Side-Chain Changes in a Helical Minibinder Against an Alistipes Tetratricopeptide Repeat Protein

A binder for this site has to cover a greasy surface that is interrupted by charge. The target is a tetratricopeptide repeat protein from Alistipes, built from the paired helices typical of that family. Its site offers leucines, isoleucines, alanines and phenylalanines, among them Leu7, Leu10, Ile11, Ala14, Leu24, Phe33, Ala34 and Leu35. Set among them are an acid, Asp23, two bases, Arg30 and Lys36, and polar residues such as Asn18 and Tyr61. Nonpolar side chains can bury the first group, but the charged residues lose water when covered and need partners in return.

The target sequence is: MGDPADLVALIDAAIESNPENVDLWFGRGRIFFALKQYDESIASFRKVVELKPDLFEGNYYLGVFYTIKADEMNKVMNEKQYSSQAAYDADLKAANAVYMEAIPWFEKAHELKADDFNTLDMLKQLCFRLRDEPGIQEKYDKYFPLWKAAKGE

The binder is an 87-residue helical minibinder, and its starting sequence is: MSIEELLKKLKNASSMEEAEAIAEEIADKAEEEYDDDGELSEEEFIEIMVQVHAIVIYKMYLLGAGNEETRAFIDKLFRRFRRRLNR

Co-folded model of the target and the binder:
């Protein structure tokens, strides 16, 4: 009865009956996040933003879940013994690609709530991490002053 | 009352007001047992909070209570959960 899989099945049955109910997809994403099943969480929140593109929380949490997925990839890398630099570089590139996925969702969240400090904080951190990627230094230069003003106020 | 008994009450709640009150009580108790004395492992805490969220979301759907106030409540509950897991 309290098995997480049974609860996901209950939500999925409700979605089958009403597949455009944003709250059910939102709920599904939160449950999968709690279960550390980040790909399923992302898939659910991608449906949320498909159904409601201007929902702050949908865009914000997509950014968060991509970031956490990339963080987990980095944890795996840190625990791994690499036989070559090329293998390490490939894993780093893959993790950074996932961090890059988070940025446009946080940018949309910032458009929706310009004064949300958590969004600015995530943008500042991600842009700094990824500053060597094409176009990201410009984003850092945009968001760092906004972050600094919001932090000081 | 035990978290298991509160979860049964939550499943049986007939209004969103009742469900939200019980969900907060479960969250408070689970956080206390997780934070303060190690009565709950991280895995046990996760399982409890998954049950609370799933039941509340399902009741919101069944009762047709998809409104701003209910969504704000669920979001607040989720943020408390994330904070405890440092995510």
């Amino acid at each position: 009865m309290g098995d997480p899989a049974d609860l996901v099945a209950l939500i999925d049955a409700a979605i089958e009956s009403n597949p455009e109910n944003v709250d059910l997809w939102f709920g599904r994403g939160r449950i999968f996040f709690a279960l550390k099943q980040y790909d399923e969480s992302i898939a659910s929140f991608r449906k949320v933003v498909e159904l409601k593109p201007d929902l702050f929380e949908g865009n914000y949490y997509l950014g968060v879940f991509y970031t956490i997925k990339a963080d987990e990839m980095n944890k795996v890398m840190n625990e791994k013994q690499y036989s070559s630099q090329a293998a390490y570089d490939a894993d780093l590139k893959a993790a950074n690609a996932v961090y890059m996925e988070a940025i446009p969702w946080f940018e949309k969240a910032h458009e929706l709530k310009a004064d949300d400090f958590n969004t600015l904080d995530m943008l500042k951190q991600l842009c700094f991490r990824l500053r060597d990627e094409p176009g990201i230094q410009e984003k850092y230069d945009k968001y760092f002053p906004l972050w600094k003003a919001a932090k000081g106020e | 009352m035990s978290i298991e008994e509160l979860l049964k009450k939550l499943k049986n709640a007939s209004s969103m007001e009742e469900a939200e009150a019980i969900a907060e009580e479960i969250a408070d108790k689970a956080e206390e047992e997780y934070d303060d004395d190690g009565e709950l492992s991280e895995e046990e805490f996760i399982e409890i909070m998954v049950q609370v969220h799933a039941i509340v979301i399902y009741k919101m759907y069944l009762l047709g209570a998809g409104n701003e106030e209910t969504r704000a409540f669920i979001d607040k509950l989720f943020r408390r959960f994330r904070r405890r897991l440092n995510r």

In the starting model, the binder's third helix supplies Val50, Gln51, Ala54, Ile57, Tyr58 and Tyr61, which lie along the target's nonpolar surface. Its fourth helix brings Arg71 to the target's Asp23, Asp75 to Arg30, and Phe78 to a pocket lined by Arg30, Phe33, Tyr61 and Phe65. The structures and outcomes described here all come from computation; none has been measured in a laboratory.

The first round makes two changes on the binder's third helix, tyrosine 58 to lysine and tyrosine 61 to methionine. Tyr58 lies against the target's Leu10 and Ile11, and Tyr61 against Ala14 and Leu24. The pair scores far below the starting design, which remains the working design. The model finds no placement it trusts, so there are no new contacts to read. A likely contributor is the charge of Lys58, which suits a leucine and an isoleucine poorly, though the two changes cannot be separated.

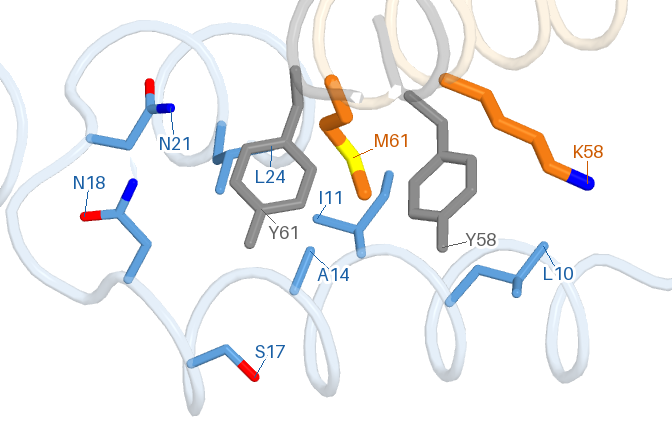
Tyrosine 58 to lysine and tyrosine 61 to methionine, with the old side chains in gray, the new ones in orange and target residues including Leu10, Ile11, Ala14 and Leu24 in blue. Each close-up shows one of several predicted models, with close polar atoms joined by dashes; the discussion ignores those that don't recur across predictions.

The next round changes only tyrosine 58, this time to leucine. The tyrosine again starts against the target's Leu10 and Ile11. Predicted affinity is much higher, and Leu58 is carried into the working design. The leucine keeps both contacts. Elsewhere, the binder's Tyr61 now also meets Asn18 and Arg87 hydrogen-bonds to the backbone of Ala34, while Ala54 loses Ile31 and Ile57 loses Ile11. A fully nonpolar side chain probably suits this greasy patch better than one carrying a hydroxyl.

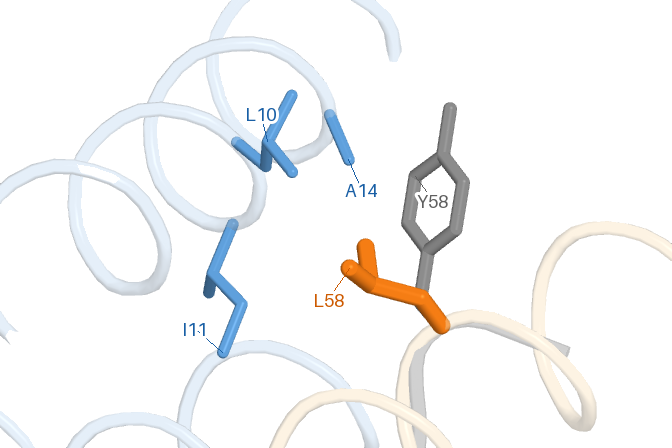
Tyrosine 58 to leucine, shown with the target's Leu10, Ile11 and Ala14.

Tyrosine 61 to tryptophan is then tried together with phenylalanine 81 to arginine. In the working design, Tyr61 touches the target's Ala14, Asn18 and Leu24, and Phe81, on the fourth helix, rests on Ala34. The double change is predicted to be strongly deleterious, and the working design stands. The computed complex is too uncertain to supply contacts. Arginine's charge is a plausible liability beside an alanine, but the larger ring at 61 may matter as much.

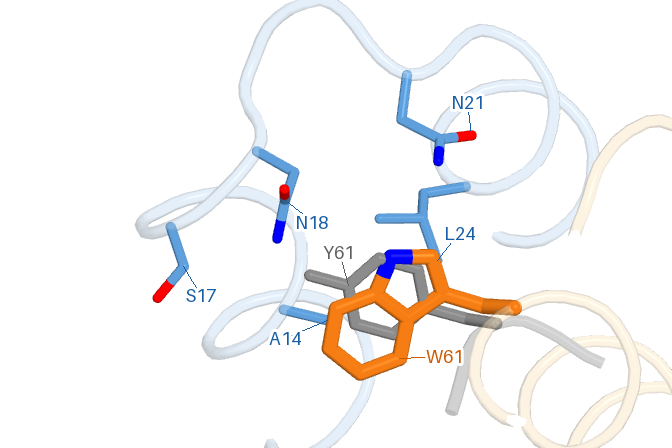
Tyrosine 61 to tryptophan, shown with the target's Ala14, Ser17, Asn18, Asn21 and Leu24.

Three changes come together in the following round: isoleucine 74 to leucine, phenylalanine 78 to valine and arginine 87 to tyrosine. Ile74 lies on the target's Arg30, and Phe78 fills the pocket of Arg30, Phe33, Tyr61 and Phe65. Arg87, in the loop at the chain's end, touches Phe33 and Lys36 and hydrogen-bonds to Tyr38 and to the backbone of Phe33 and Ala34. The triple change falls far short of the working design in silico, and none of it is kept. The binder shifts on the target. Leu74 holds no steady contact, Val78 keeps only Tyr61, and Tyr87 meets Phe33 and Ile68, with its own backbone hydrogen-bonded to Tyr60. The salt bridge from the binder's Glu42 to Lys36 is also lost. Valine is probably too small to replace the phenylalanine, though the other two changes may share the cost.

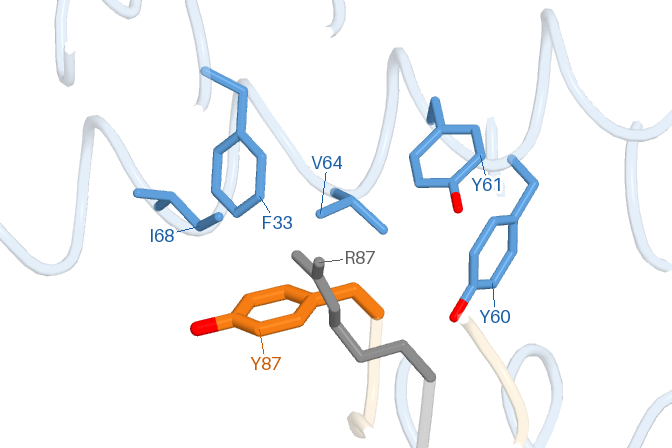
Arginine 87 to tyrosine, with the old binder laid onto the new pose and the target's Phe33, Tyr60, Tyr61, Val64 and Ile68 drawn.

Lysine 11 to arginine and methionine 60 to phenylalanine form the next pair. Lys11, on the first helix, only grazes the target's Met1, while Met60, on the third, covers Asp23. Predicted affinity is much lower, so Lys11 and Met60 stay. No reliable pose emerges. Lysine to arginine preserves the charge, which makes the bulky, rigid ring at 60 the likelier source of trouble, but the round does not test it alone.

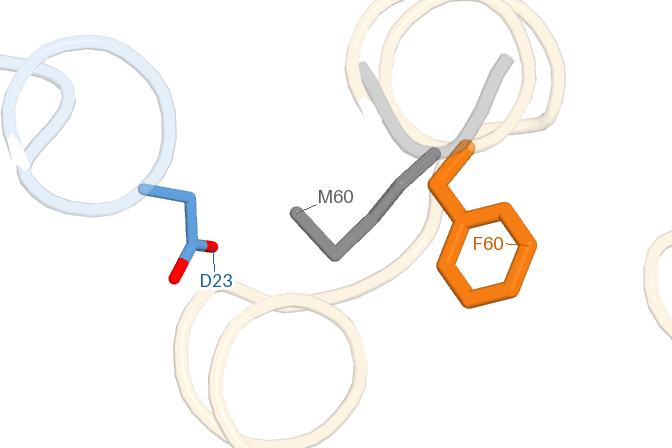
Methionine 60 to phenylalanine, with the variant laid onto the earlier design's pose and the target's Asp23 drawn.

A single change follows, phenylalanine 81 to tryptophan, at the fourth-helix position that rests on the target's Ala34. It is predicted to diminish binding severely, and the phenylalanine is retained. Trp81 still touches Ala34, and the binder's Gln51 gains Met1. Arg87, however, loses its hydrogen bonds to the backbone of Phe33 and Ala34 and its contact with Lys36. The extra bulk of tryptophan may be what disturbs these neighbors.

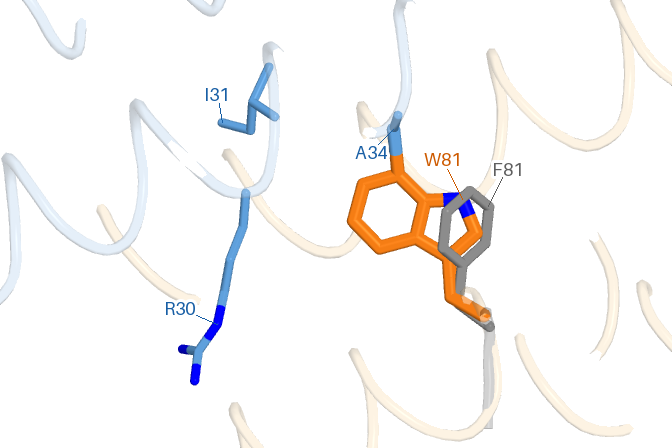
Phenylalanine 81 to tryptophan, shown with the target's Arg30, Ile31 and Ala34.

Isoleucine 74 to glutamate is tested alone, placing an acid where a nonpolar side chain lies on the target's Arg30. The variant scores below the working design, by a clear but less drastic margin, and is set aside. Glu74 does form a salt bridge with Arg30, and small contacts appear elsewhere, from the binder's Ile46 to Ala34, Ala54 to Ile31 and Ile57 to Leu24. The contacts therefore do not explain the loss. One possibility is that the binder's Asp75 already satisfies Arg30, leaving little for a second acid to add.

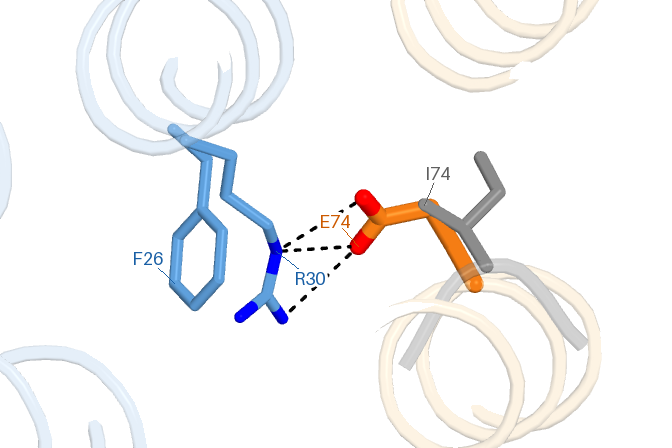
Isoleucine 74 to glutamate, shown with the target's Phe26 and Arg30.

The next round pairs lysine 11 to tryptophan with glycine 66 to alanine. Lys11 still has only a glancing contact with the target's Met1, and Gly66, in the loop before the fourth helix, has one with Asp23. Together the changes are predicted to be beneficial, and both enter the working design. Trp11 now lies against Leu10, while Ala66 stays at the edge of Asp23. A large nonpolar ring meeting a leucine is the more visible gain, although the alanine's share is not isolated.

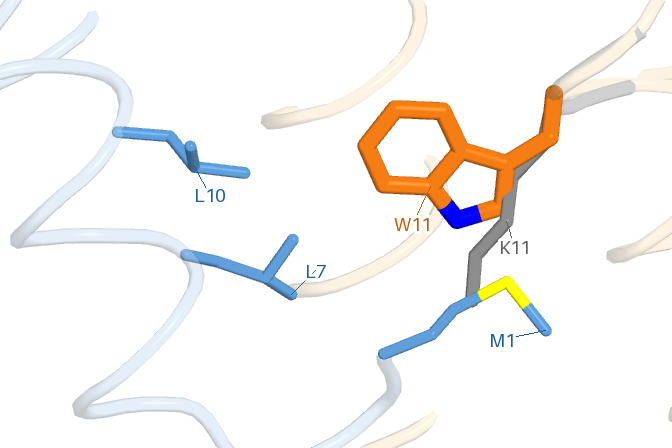
Lysine 11 to tryptophan, shown with the target's Met1, Leu7 and Leu10.

Isoleucine 46 to phenylalanine and phenylalanine 78 to arginine are then introduced together. Ile46, on the third helix, sits at the margin near the target's Ala34 and Lys36; Phe78 occupies its pocket of Arg30, Phe33, Tyr61 and Phe65. The pair greatly underperforms in silico, and the working design is unchanged. The model cannot place the variant with confidence. Arginine at 78 would set positive charge near the target's Arg30 in a largely aromatic pocket, a likely penalty, with the role of Phe46 left open.

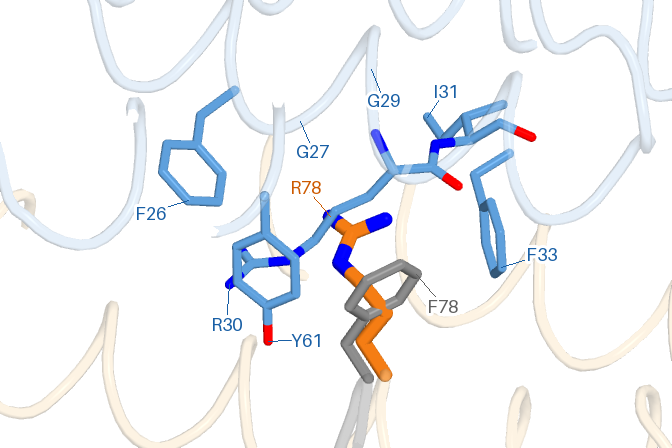
Phenylalanine 78 to arginine, with the variant laid onto the earlier design's pose and target residues including Arg30, Phe33 and Tyr61 drawn.

Two fourth-helix residues change next, aspartate 75 to valine and arginine 82 to histidine. Asp75 forms a salt bridge with the target's Arg30 and a hydrogen bond to Tyr61, and Arg82 lies on Phe33. The result is a much lower predicted affinity, and both original residues remain. No dependable interface is returned. Valine cannot pair with Arg30 or hydrogen-bond through its side chain, which probably hurts, but the histidine came with it.

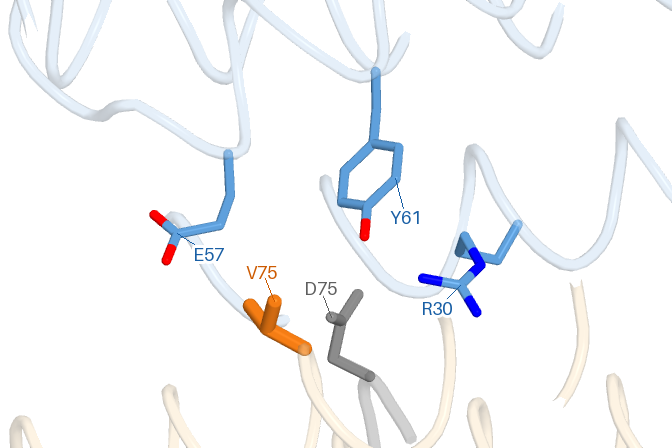
Aspartate 75 to valine, shown with the target's Arg30, Glu57 and Tyr61.

Arginine 71 to serine is a change made on its own. Arg71, at the start of the fourth helix, holds the target's Asp23 through a salt bridge. The substitution is predicted to be highly deleterious, so the arginine stays. The model no longer settles on a trusted complex. Serine is short and uncharged, and the loss of a partner for Asp23 is the simplest explanation.

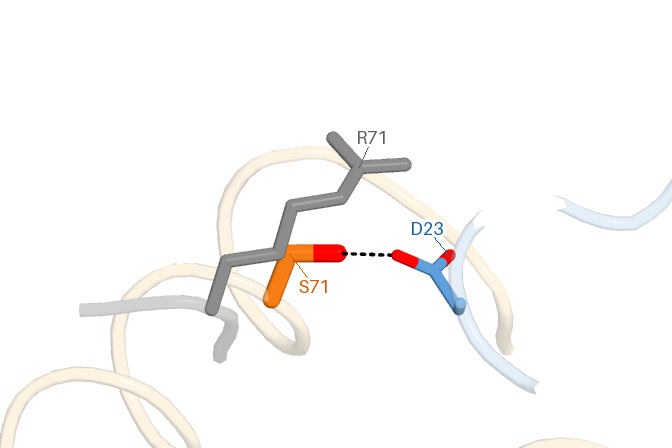
Arginine 71 to serine, shown with the target's Asp23.

Glutamine 51 to tyrosine is combined with phenylalanine 78 to isoleucine. Gln51, on the third helix, touches the target's Gly2 and Leu7, and Phe78 is in its usual aromatic pocket. The combination scores far below the working design and is not adopted. The whole pose moves. Tyr51 reaches Pro4 and Ile31, while Ile78 leaves the pocket and touches only Phe26. The binder's Trp11 gains Leu7, and Glu43 takes over the salt bridge to Lys36 from Glu42, but Val50 loses Leu35 and Ile74 loses Arg30. Replacing the aromatic ring at 78 may cost the design its grip, though the bulk of Tyr51 could equally contribute to the shift.

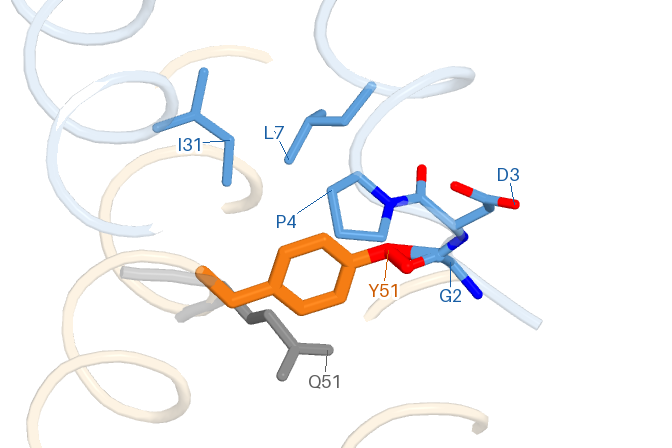
Glutamine 51 to tyrosine, with the old binder laid onto the new pose and the target's Gly2, Asp3, Pro4, Leu7 and Ile31 drawn.

The following round returns tryptophan 11 to lysine and changes arginine 71 to proline. Trp11 covers the target's Leu10, and Arg71 pairs with Asp23. Predicted affinity drops sharply, and the working design keeps both residues. Again there is no trustworthy pose. Proline carries no charge for Asp23 and can also disturb a helix, so it is a strong suspect, while the lysine's own effect stays hidden.

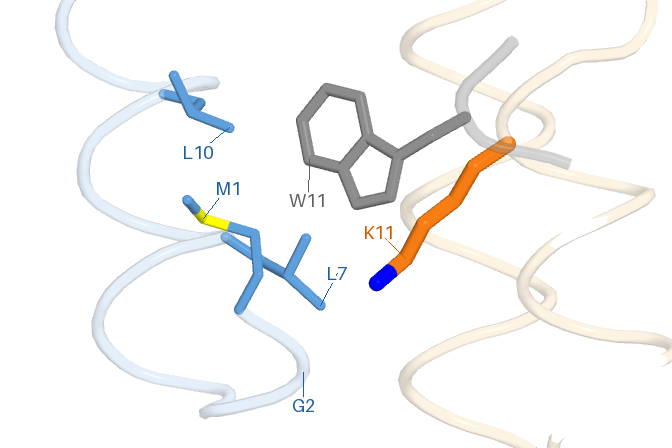
Tryptophan 11 to lysine, shown with the target's Met1, Gly2, Leu7 and Leu10.

Alanine 54 to tyrosine is tried alone. This small third-helix residue sits close to the target's Leu7 and Ile31. The change is predicted to diminish binding by a wide margin, and the alanine is kept. The modelled complex loses its certainty. The likeliest reason is size: a tyrosine probably has no room where an alanine fits.

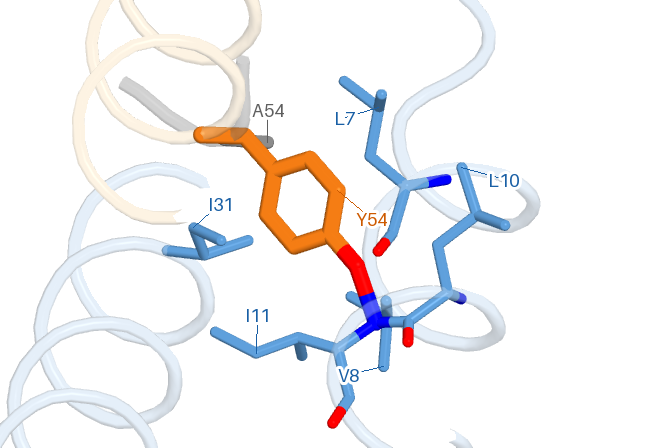
Alanine 54 to tyrosine, shown with the target's Leu7, Val8, Leu10, Ile11 and Ile31.

Alanine 66 to tyrosine and arginine 71 to histidine both fall near the target's Asp23, which Ala66 just reaches and Arg71 holds by a salt bridge. The working design outperforms this pair in silico by a large margin and carries on as before. No contacts can be read with confidence. Histidine is a weaker and less certain positive charge than arginine, which may leave Asp23 poorly matched, but the large ring at 66 is not ruled out.

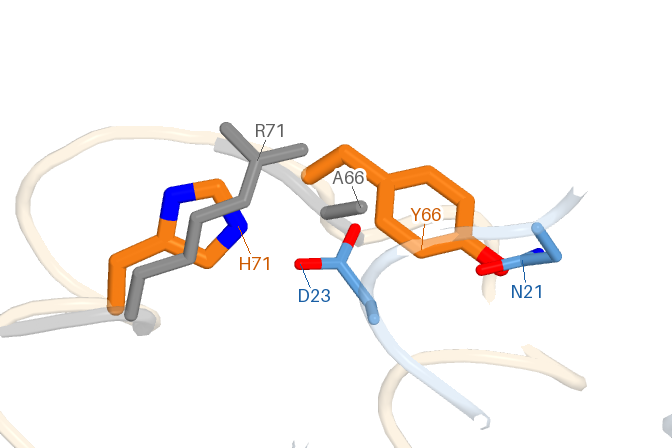
Alanine 66 to tyrosine and arginine 71 to histidine, shown with the target's Asn21 and Asp23.

Next, leucine 58 goes back to tyrosine while tyrosine 61 becomes leucine. Leu58 covers the target's Leu10 and Ile11; Tyr61 touches Ala14, Asn18 and Leu24 and hydrogen-bonds to Asn18. The swap is predicted to be severely deleterious, and neither change is retained. The model gives no firm placement. Leucine at 61 cannot offer Asn18 a side-chain hydrogen bond, a plausible part of the loss.

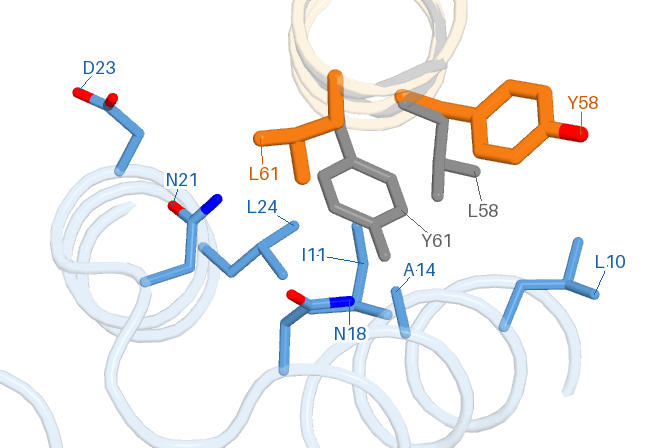
Leucine 58 to tyrosine and tyrosine 61 to leucine, with the variant laid onto the earlier design's pose and target residues including Leu10, Ile11, Asn18 and Leu24 drawn.

Leucine 58 to tyrosine is then examined by itself, with Tyr61 left in place against the same target residues. Predicted affinity is lower, though not as drastically as with the pair, and Leu58 stays. Tyr58 still touches Leu10 and Ile11, so the contact list alone does not account for the drop. As before, the polar hydroxyl is the likely drawback on a nonpolar patch.

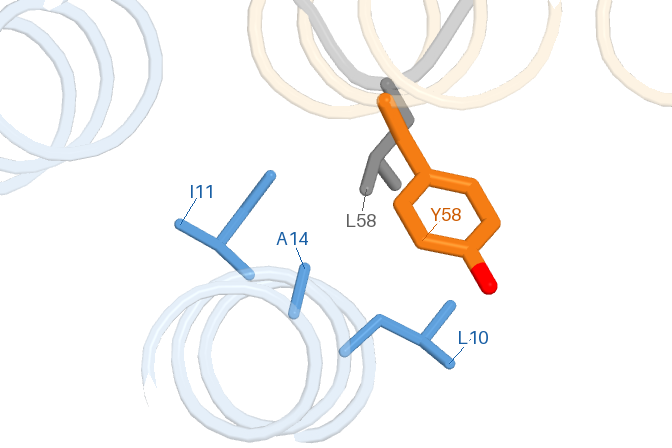
Leucine 58 to tyrosine alone, shown with the target's Leu10, Ile11 and Ala14.

Three third-helix changes are made at once: valine 50 to isoleucine, glutamine 51 to asparagine and isoleucine 57 to histidine. Val50 touches the target's Leu35, Gln51 touches Gly2 and Leu7, and Ile57 lies on Gly27. The set scores above the working design and is carried forward. Ile50 now covers Pro4, Ala34 and Leu35. Asn51 adds Met1 and a hydrogen bond to the backbone of Gly2, and His57 touches Phe26 and Gly27 while hydrogen-bonding to Arg30 and to the backbone of Asp23. The salt bridge from Glu42 to Lys36 and the contact of Ile74 with Arg30 disappear. More nonpolar cover and new polar bonds probably outweigh these losses, but the three contributions cannot be divided.

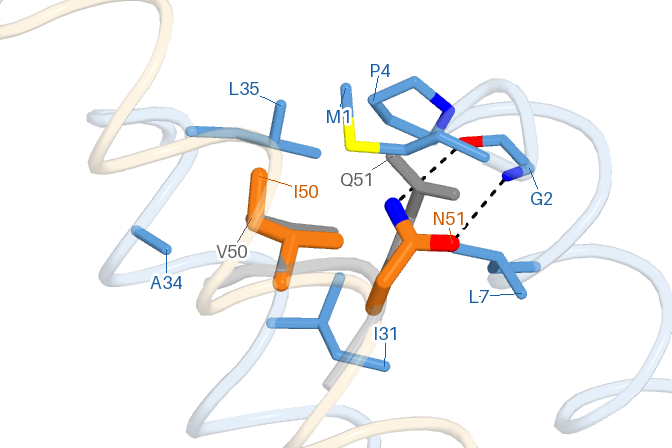
Valine 50 to isoleucine and glutamine 51 to asparagine, shown with the target's Met1, Gly2, Pro4, Leu7, Ile31, Ala34 and Leu35.

This last working design is the overall best. It differs from the start by Trp11, Ile50, Asn51, His57, Leu58 and Ala66, and its predicted affinity is far higher. Its sequence is: MSIEELLKKLWNASSMEEAEAIAEEIADKAEEEYDDDGELSEEEFIEIMINVHAIVHLKMYLLGAANEETRAFIDKLFRRFRRRLNR

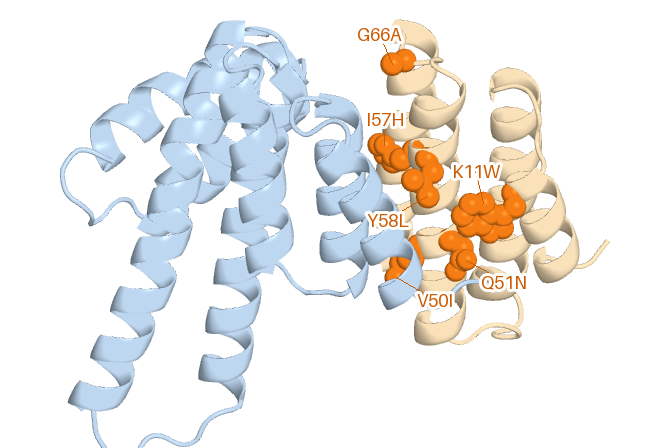
The whole final complex, with the target in pale blue, the binder in pale orange and the side chains that differ from the start as orange spheres.

Taken together, the predictions favor a binder that meets each part of this site in kind. Over the target's Leu10 and Ile11, position 58 wants leucine: it outscores tyrosine in both single comparisons, and lysine fails in company with another change. Trp11 adds nonpolar cover on Leu7 and Leu10, and Ile50 does so on Pro4, Ala34 and Leu35, though each arrived with other changes.

The charged residues need matched partners. Arg71 facing the target's Asp23 looks essential, since serine alone is heavily penalized and proline and histidine fail in pairs. Asp75 facing Arg30 is worth keeping, on the weaker evidence of one paired change. More charge is not automatically better, as Glu74 shows by gaining a salt bridge and still scoring lower. Asn51 and His57 suggest that polar side chains pay when they find hydrogen bonds, here to Gly2, Asp23 and Arg30.

Shape sets the remaining limits. Position 54 should stay small, and position 81 favors phenylalanine over tryptophan. Phenylalanine at 78 and tyrosine at 61 are best left alone: every replacement tried there scores far lower, but always alongside other changes, so the blame is shared. What to avoid, then, is bulk where the helices sit close, charge on the greasy patches, and any change that leaves Asp23 without its arginine.